Student: The target is an anti-sigma factor antagonist from a Planctomycetota bacterium, possibly just one domain of it: MEKKKRRLLCEPHGEVTVVYFVERKILDELNIKEIGDELFDLIDNHGKKKLLINFENVEYLSSAALGKLITLNKKIYAEKGQLRLCRINPTIFEVFRITKLDKLFEIYDDEPSALEAFK

The starting design is a 71-residue minibinder: SEEEEEEELEEEFEETLEEFMELTDEFFMLMFQVMRENGGEGSEEALRMIREMFAEPLEVTIDRLIELMQQ

Predicted starting complex, target first:
Amino acid sequence: MEKKKRRLLCEPHGEVTVVYFVERKILDELNIKEIGDELFDLIDNHGKKKLLINFENVEYLSSAALGKLITLNKKIYAEKGQLRLCRINPTIFEVFRITKLDKLFEIYDDEPSALEAFK
Amino acid sequence: SEEEEEEELEEEFEETLEEFMELTDEFFMLMFQVMRENGGEGSEEALRMIREMFAEPLEVTIDRLIELMQQ
Repeated sequence: MEKKKRRLLCEPHGEVTVVYFVERKILDELNIKEIGDELFDLIDNHGKKKLLINFENVEYLSSAALGKLITLNKKIYAEKGQLRLCRINPTIFEVFRITKLDKLFEIYDDEPSALEAFK
Repeated sequence: SEEEEEEELEEEFEETLEEFMELTDEFFMLMFQVMRENGGEGSEEALRMIREMFAEPLEVTIDRLIELMQQ
């Protein structure tokens, strides 16, 4: 039986769905499968094609979490959609730079600037 | 066939993604180990060397993922 607790908070902003991680500072192998499933579900079963993921309060990302984000990007690209990230703190942003993920993702300092990019 | 070609591309993407995750795991493990052992000061040189060691493999792997995604 599937859990009823939501791991994501999704708020519509026009055609864009803004996604937040509910009370979760660490995204690692222990929790990322369920979070990934919820993210993929937005595309696969809810038809969302414009996603903005807000990383406020996220303090750690494992390689497993990074892998899920890469898979998410591939899924939304296949649907001719758009994925953008925002509010990544400096420590985590360094992880993106070092792993070269800044070449794959469009990353913004704040939500308003990210939302403007979808227009 | 197009179905066979798409399946082969998907397999290559998954293999490349696994390579990225393995590289990233090893990279994080080494970085974390240096930070634990040194407490910060003497570790800056070691951290720089680790970053230099992994920079090209990570970039090559990411470039491949981007290429495969854009098929």

Where do they meet?

Tutor: Two binder helices lie against a mostly helical site. The target offers a hydrophobic surface, including I70, V95, I98, L101 and L104, alongside polar S63 and the lysines K74, K100 and K103. Every structure and effect here comes from prediction, and no binding has been measured.

Student: With the starting design as the baseline, what does T24->Y + L65->W do?

Tutor: The pair is expected to hurt badly. In the baseline, binder T24 in the first helix rests against target S63, and binder L65 in the second meets target I70. The variant has no reliable placement on the target. Large rings may crowd these spots, but either edit could be responsible.

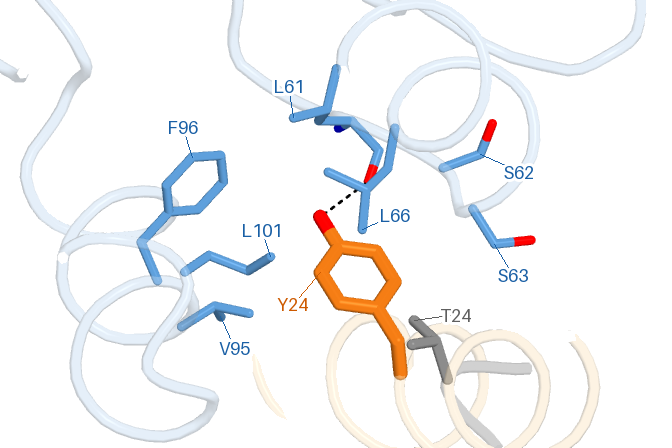
T24->Y near target S63, L66 and V95, with the old side chain in gray, the new one in orange and target residues in blue. Dashes in these pictures mark polar contacts in a single prediction; the text counts only contacts that most of the models share.

Student: What about A55->E?

Tutor: The predicted effect is neutral. Binder A55, in the second helix, only grazes target K100, while glutamate reaches it and forms a salt bridge. An exposed ion pair may gain little over contact with water. The baseline stays.

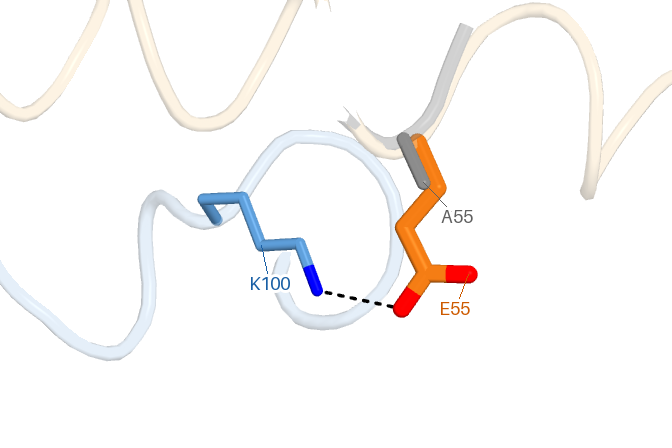
A55->E beside target K100.

Student: And I62->D?

Tutor: It is expected to reduce affinity sharply. Binder I62, in the second helix, lies against target K100, and with aspartate the complex becomes uncertain. An acid near lysine sounds attractive, but lysine also has a long hydrocarbon stem, which isoleucine probably covers better than a short, charged side chain can.

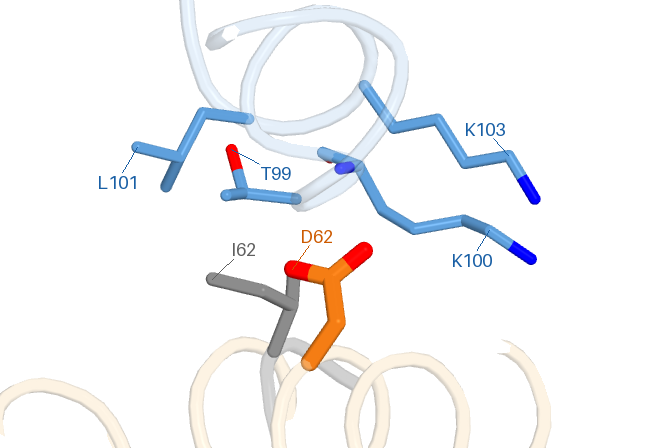
I62->D among target T99, K100, L101 and K103.

Student: How does F13->L + E59->V fare?

Tutor: The predicted effect is strongly negative. Binder F13, in the first helix, leans on target K74. Binder E59, in the second, touches target K100 and forms a salt bridge with K103. The variant loses a ring and a charge, and its binding position is unresolved, so the two costs cannot be separated.

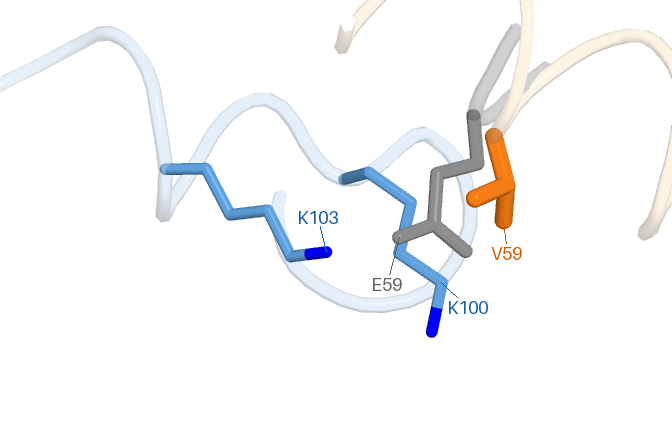
E59->V beside target K100 and K103.

Student: What happens with F13->L + F28->L?

Tutor: This variant is expected to hurt a great deal. Binder L13 still reaches target K74. Further along the first helix, binder F28 covers target V95 and T99, whereas leucine meets S63 and V95. Binder M69 also loses target Y77. The smaller side chains may fill the interface less well, though neither edit is isolated.

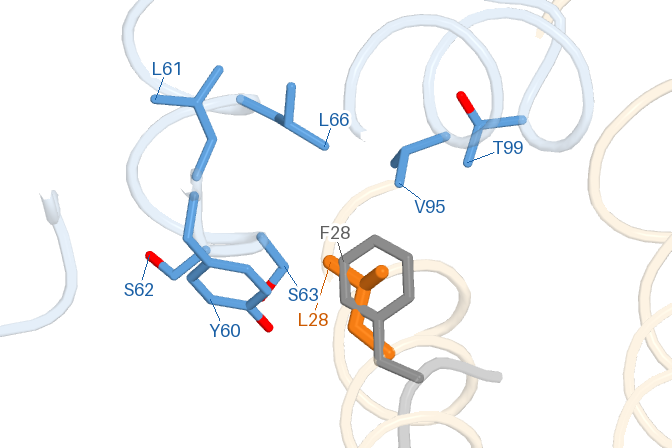
F28->L near target S63, V95 and T99.

Student: What does R51->M do?

Tutor: Predicted affinity hardly moves. Binder R51, in the second helix, rests on target I98, and methionine does the same. That suggests the contact relies on the nonpolar length of the side chain more than its charge. The baseline is unchanged.

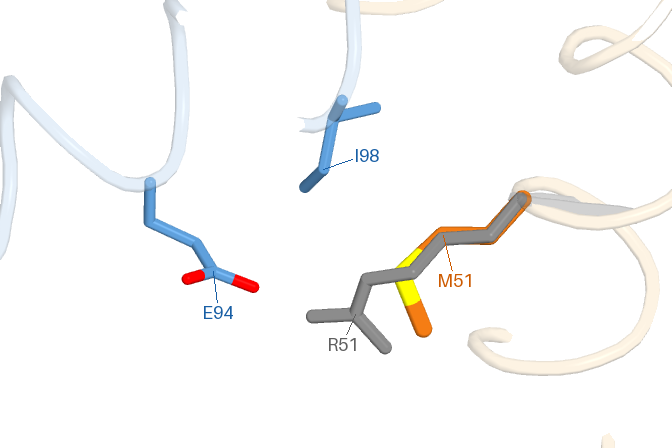
R51->M near target E94 and I98.

Student: And E10->Y + E59->Y?

Tutor: Together they are expected to reduce affinity greatly. Binder E10, in the first helix, forms a salt bridge with target K74, as binder E59 does with target K103. Tyrosine can replace neither charge, which may be why no dependable complex emerges, though its bulk could also matter.

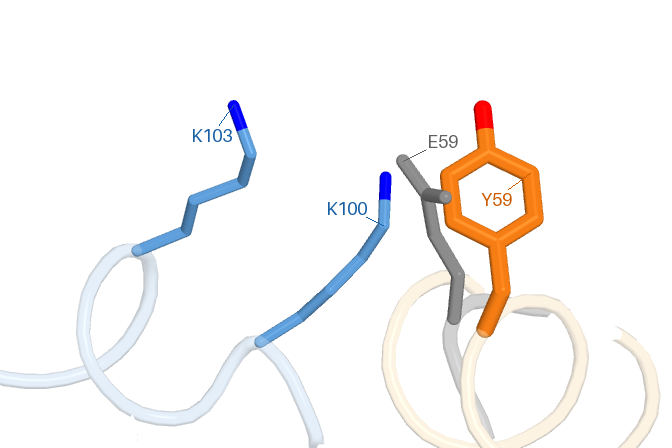
E59->Y beside target K100 and K103.

Student: How about M21->K?

Tutor: It is expected to make little difference. Binder M21, in the first helix, sits against target A64 and G67, while lysine only brushes those residues and S63. Close contact here seems dispensable, but nothing is gained, so methionine stays.

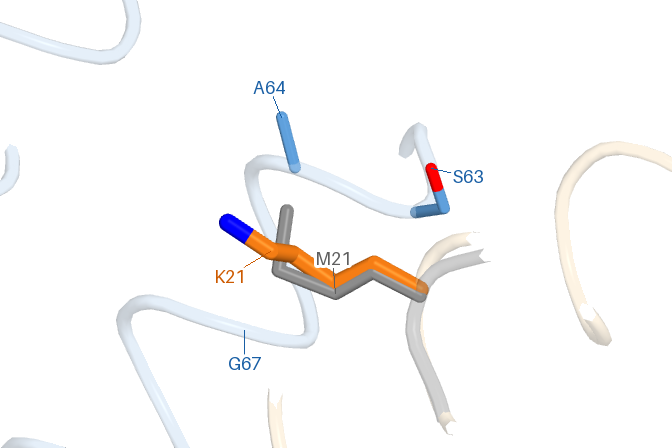
M21->K near target S63, A64 and G67.

Student: What comes of L17->G + E59->M?

Tutor: A large negative effect is predicted. Binder L17, in the first helix, covers target I70; glycine removes that cover and tends to loosen helices. Methionine at binder position 59 cannot form the salt bridge with target K103. Either could explain why the variant has no convincing placement.

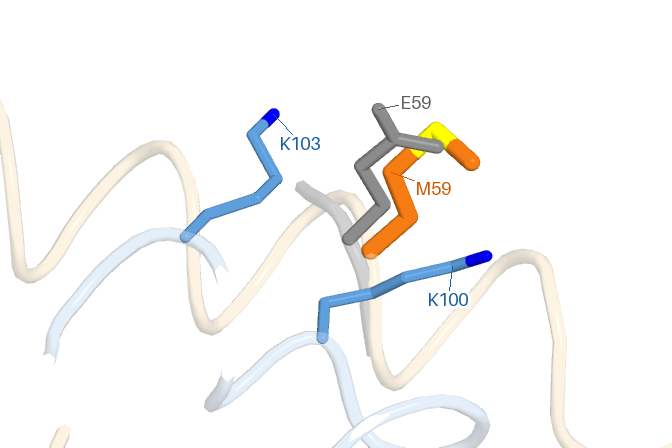
E59->M beside target K100 and K103.

Student: What does E10->L do?

Tutor: It is expected to hurt, plainly though not drastically. The salt bridge from binder E10 to target K74 gives way to a glancing contact, and binder M69 loses target Y77. Since this edit stands alone, it suggests that the charge pairing is worth keeping.

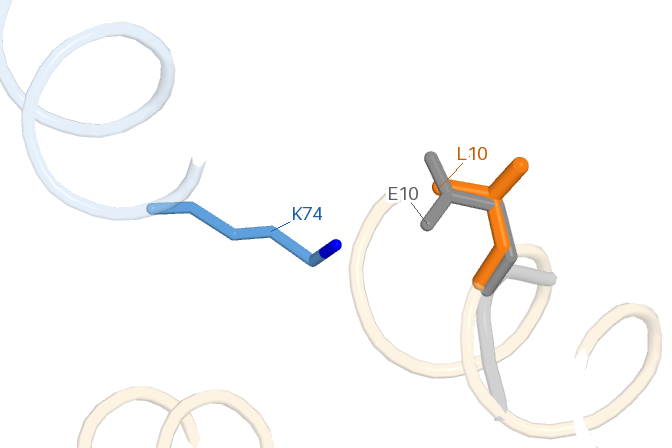
E10->L beside target K74.

Student: And D25->V + E59->Q?

Tutor: Predicted affinity falls steeply. Binder D25, in the first helix, hydrogen-bonds to target S63, which valine's side chain cannot do. Glutamine keeps roughly the shape of binder E59 but lacks its charge for target K103. With the resulting complex uncertain, neither loss can be singled out.

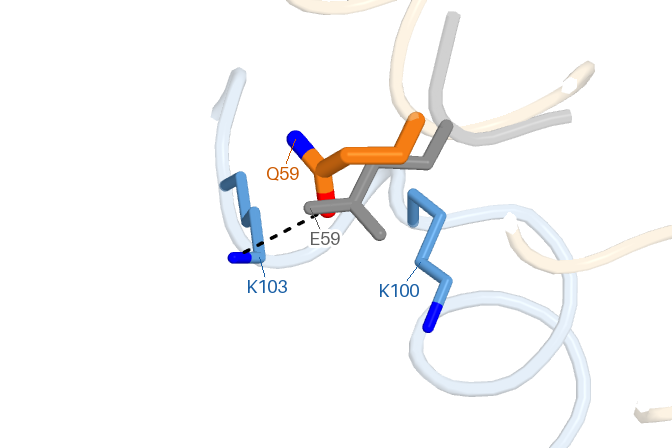
E59->Q beside target K100 and K103.

Student: What about A55->E + E59->P?

Tutor: The predicted effect is heavily negative. Binder P59 still touches target K100 but has no salt bridge to K103, and binder E55 makes no lasting target contact. Binder F28 gains target S62, and binder R51 pairs with target E94, without making up the loss. Because A55->E alone is neutral, proline is the likelier cause: it removes a charge and can distort the helix.

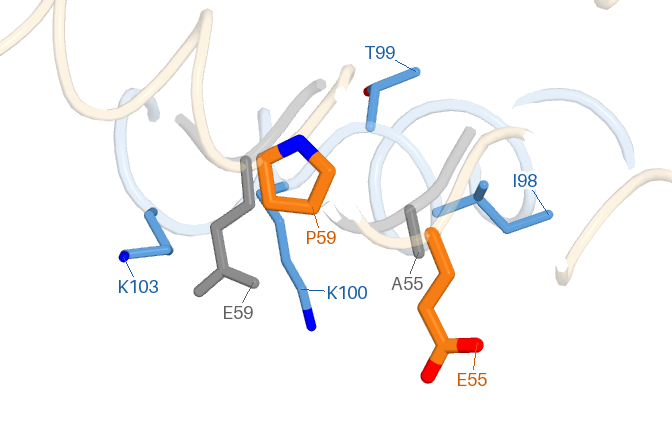
A55->E + E59->P near target I98, T99, K100 and K103.

Student: How does F27->E + I66->V turn out?

Tutor: It is expected to hurt severely. Binder F27, in the first helix, lies on target I98, and binder I66, in the second, meets target K103 and L104. The variant cannot be placed with confidence. A charge against isoleucine is plausibly costly, and valine may leave a gap, but their shares are unknown.

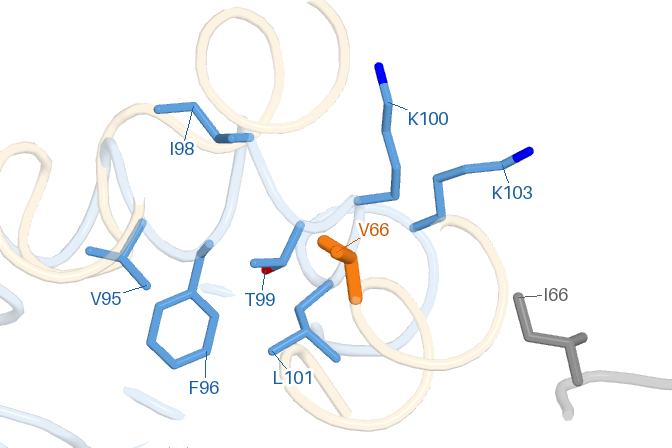
I66->V, with the variant laid onto the earlier design's pose, near target K100, L101 and K103.

Student: And F27->Y?

Tutor: This edit is expected to enhance affinity. Tyrosine keeps the ring on target I98, while binder M21 gains contact with target S63 and binder L58 with target I98. The helices may settle more closely, although the contacts show no specific role for the added hydroxyl. This variant becomes the baseline.

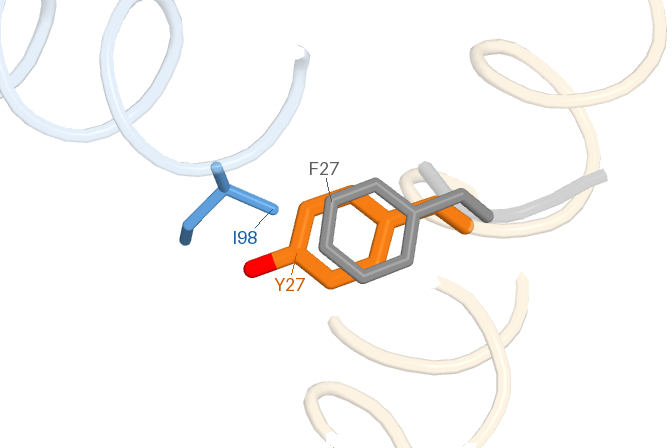
F27->Y beside target I98.

Student: What does R51->K + L58->F do on that baseline?

Tutor: The predicted effect is positive. Binder K51 retains the contact arginine has with target I98 and adds a salt bridge to target E94. Binder F58, also in the second helix, meets target I98 and T99 as leucine does, but with a broader face. Binder F28 gains target S62, and binder E59 sits closer against target K103. Charge pairing and fuller coverage may both contribute, and the two edits join the baseline together.

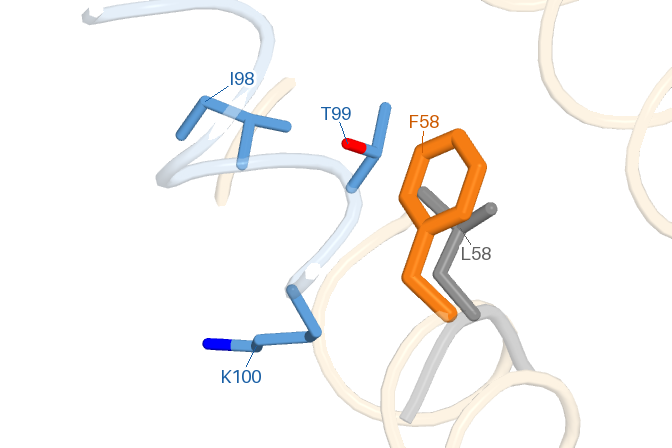
L58->F near target I98, T99 and K100.

Student: What about T24->V?

Tutor: No real change in affinity is expected. Valine is about the size of binder T24, keeps its contact with target S63 and adds target L66, while binder F20 loses L66. That may be an even trade, and the threonine hydroxyl appears unnecessary. The baseline keeps threonine.

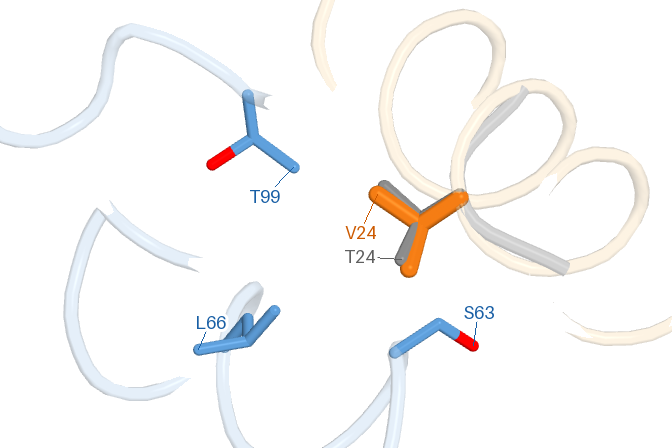
T24->V near target S63, L66 and T99.

Student: Which design comes out best overall?

Tutor: The one carrying F27->Y + R51->K + L58->F. It is predicted to be far better than the start, with a confidently modelled interface: SEEEEEEELEEEFEETLEEFMELTDEYFMLMFQVMRENGGEGSEEALRMIKEMFAEPFEVTIDRLIELMQQ

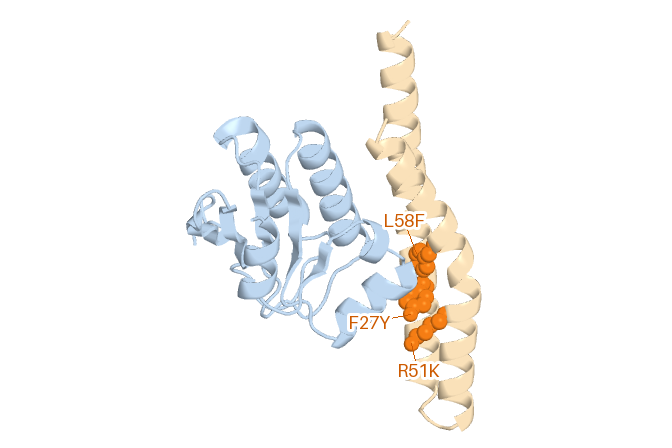
The whole final complex, with the target in pale blue, the binder in pale orange and side chains that differ from the start as orange spheres.

Student: So what does this target want from a binder?

Tutor: The predictions favor broad hydrophobic coverage with well-placed charges around it. Around target I98 and T99, they favor binder Y27 and the combination of F58 with K51, which reaches target E94. Binder I62 fits against target K100 and L101. Binder L17, F20 and L65 cover target I70, F28 covers V95, and I66 and M69 cover L104, though these are not tested individually.

Among polar contacts, the predictions favor an acid at binder position 10 for target K74, and probably one at 59 for target K100 and K103: every variant replacing E59 fares much worse, but each carries another edit. Binder D25 and D63 also pair with target S63 and K103, respectively. Binder positions 21 and 55 tolerate the edits tried, as does 24 with a similarly sized side chain.

The predictions argue against aspartate at binder position 62 and against trading the E10 salt bridge for leucine. On the weaker evidence of paired edits, they also discourage glycine or proline in the contact helices, a charge facing target I98, shrinking the binder's aromatic residues, and large rings at binder positions 24 and 65 together.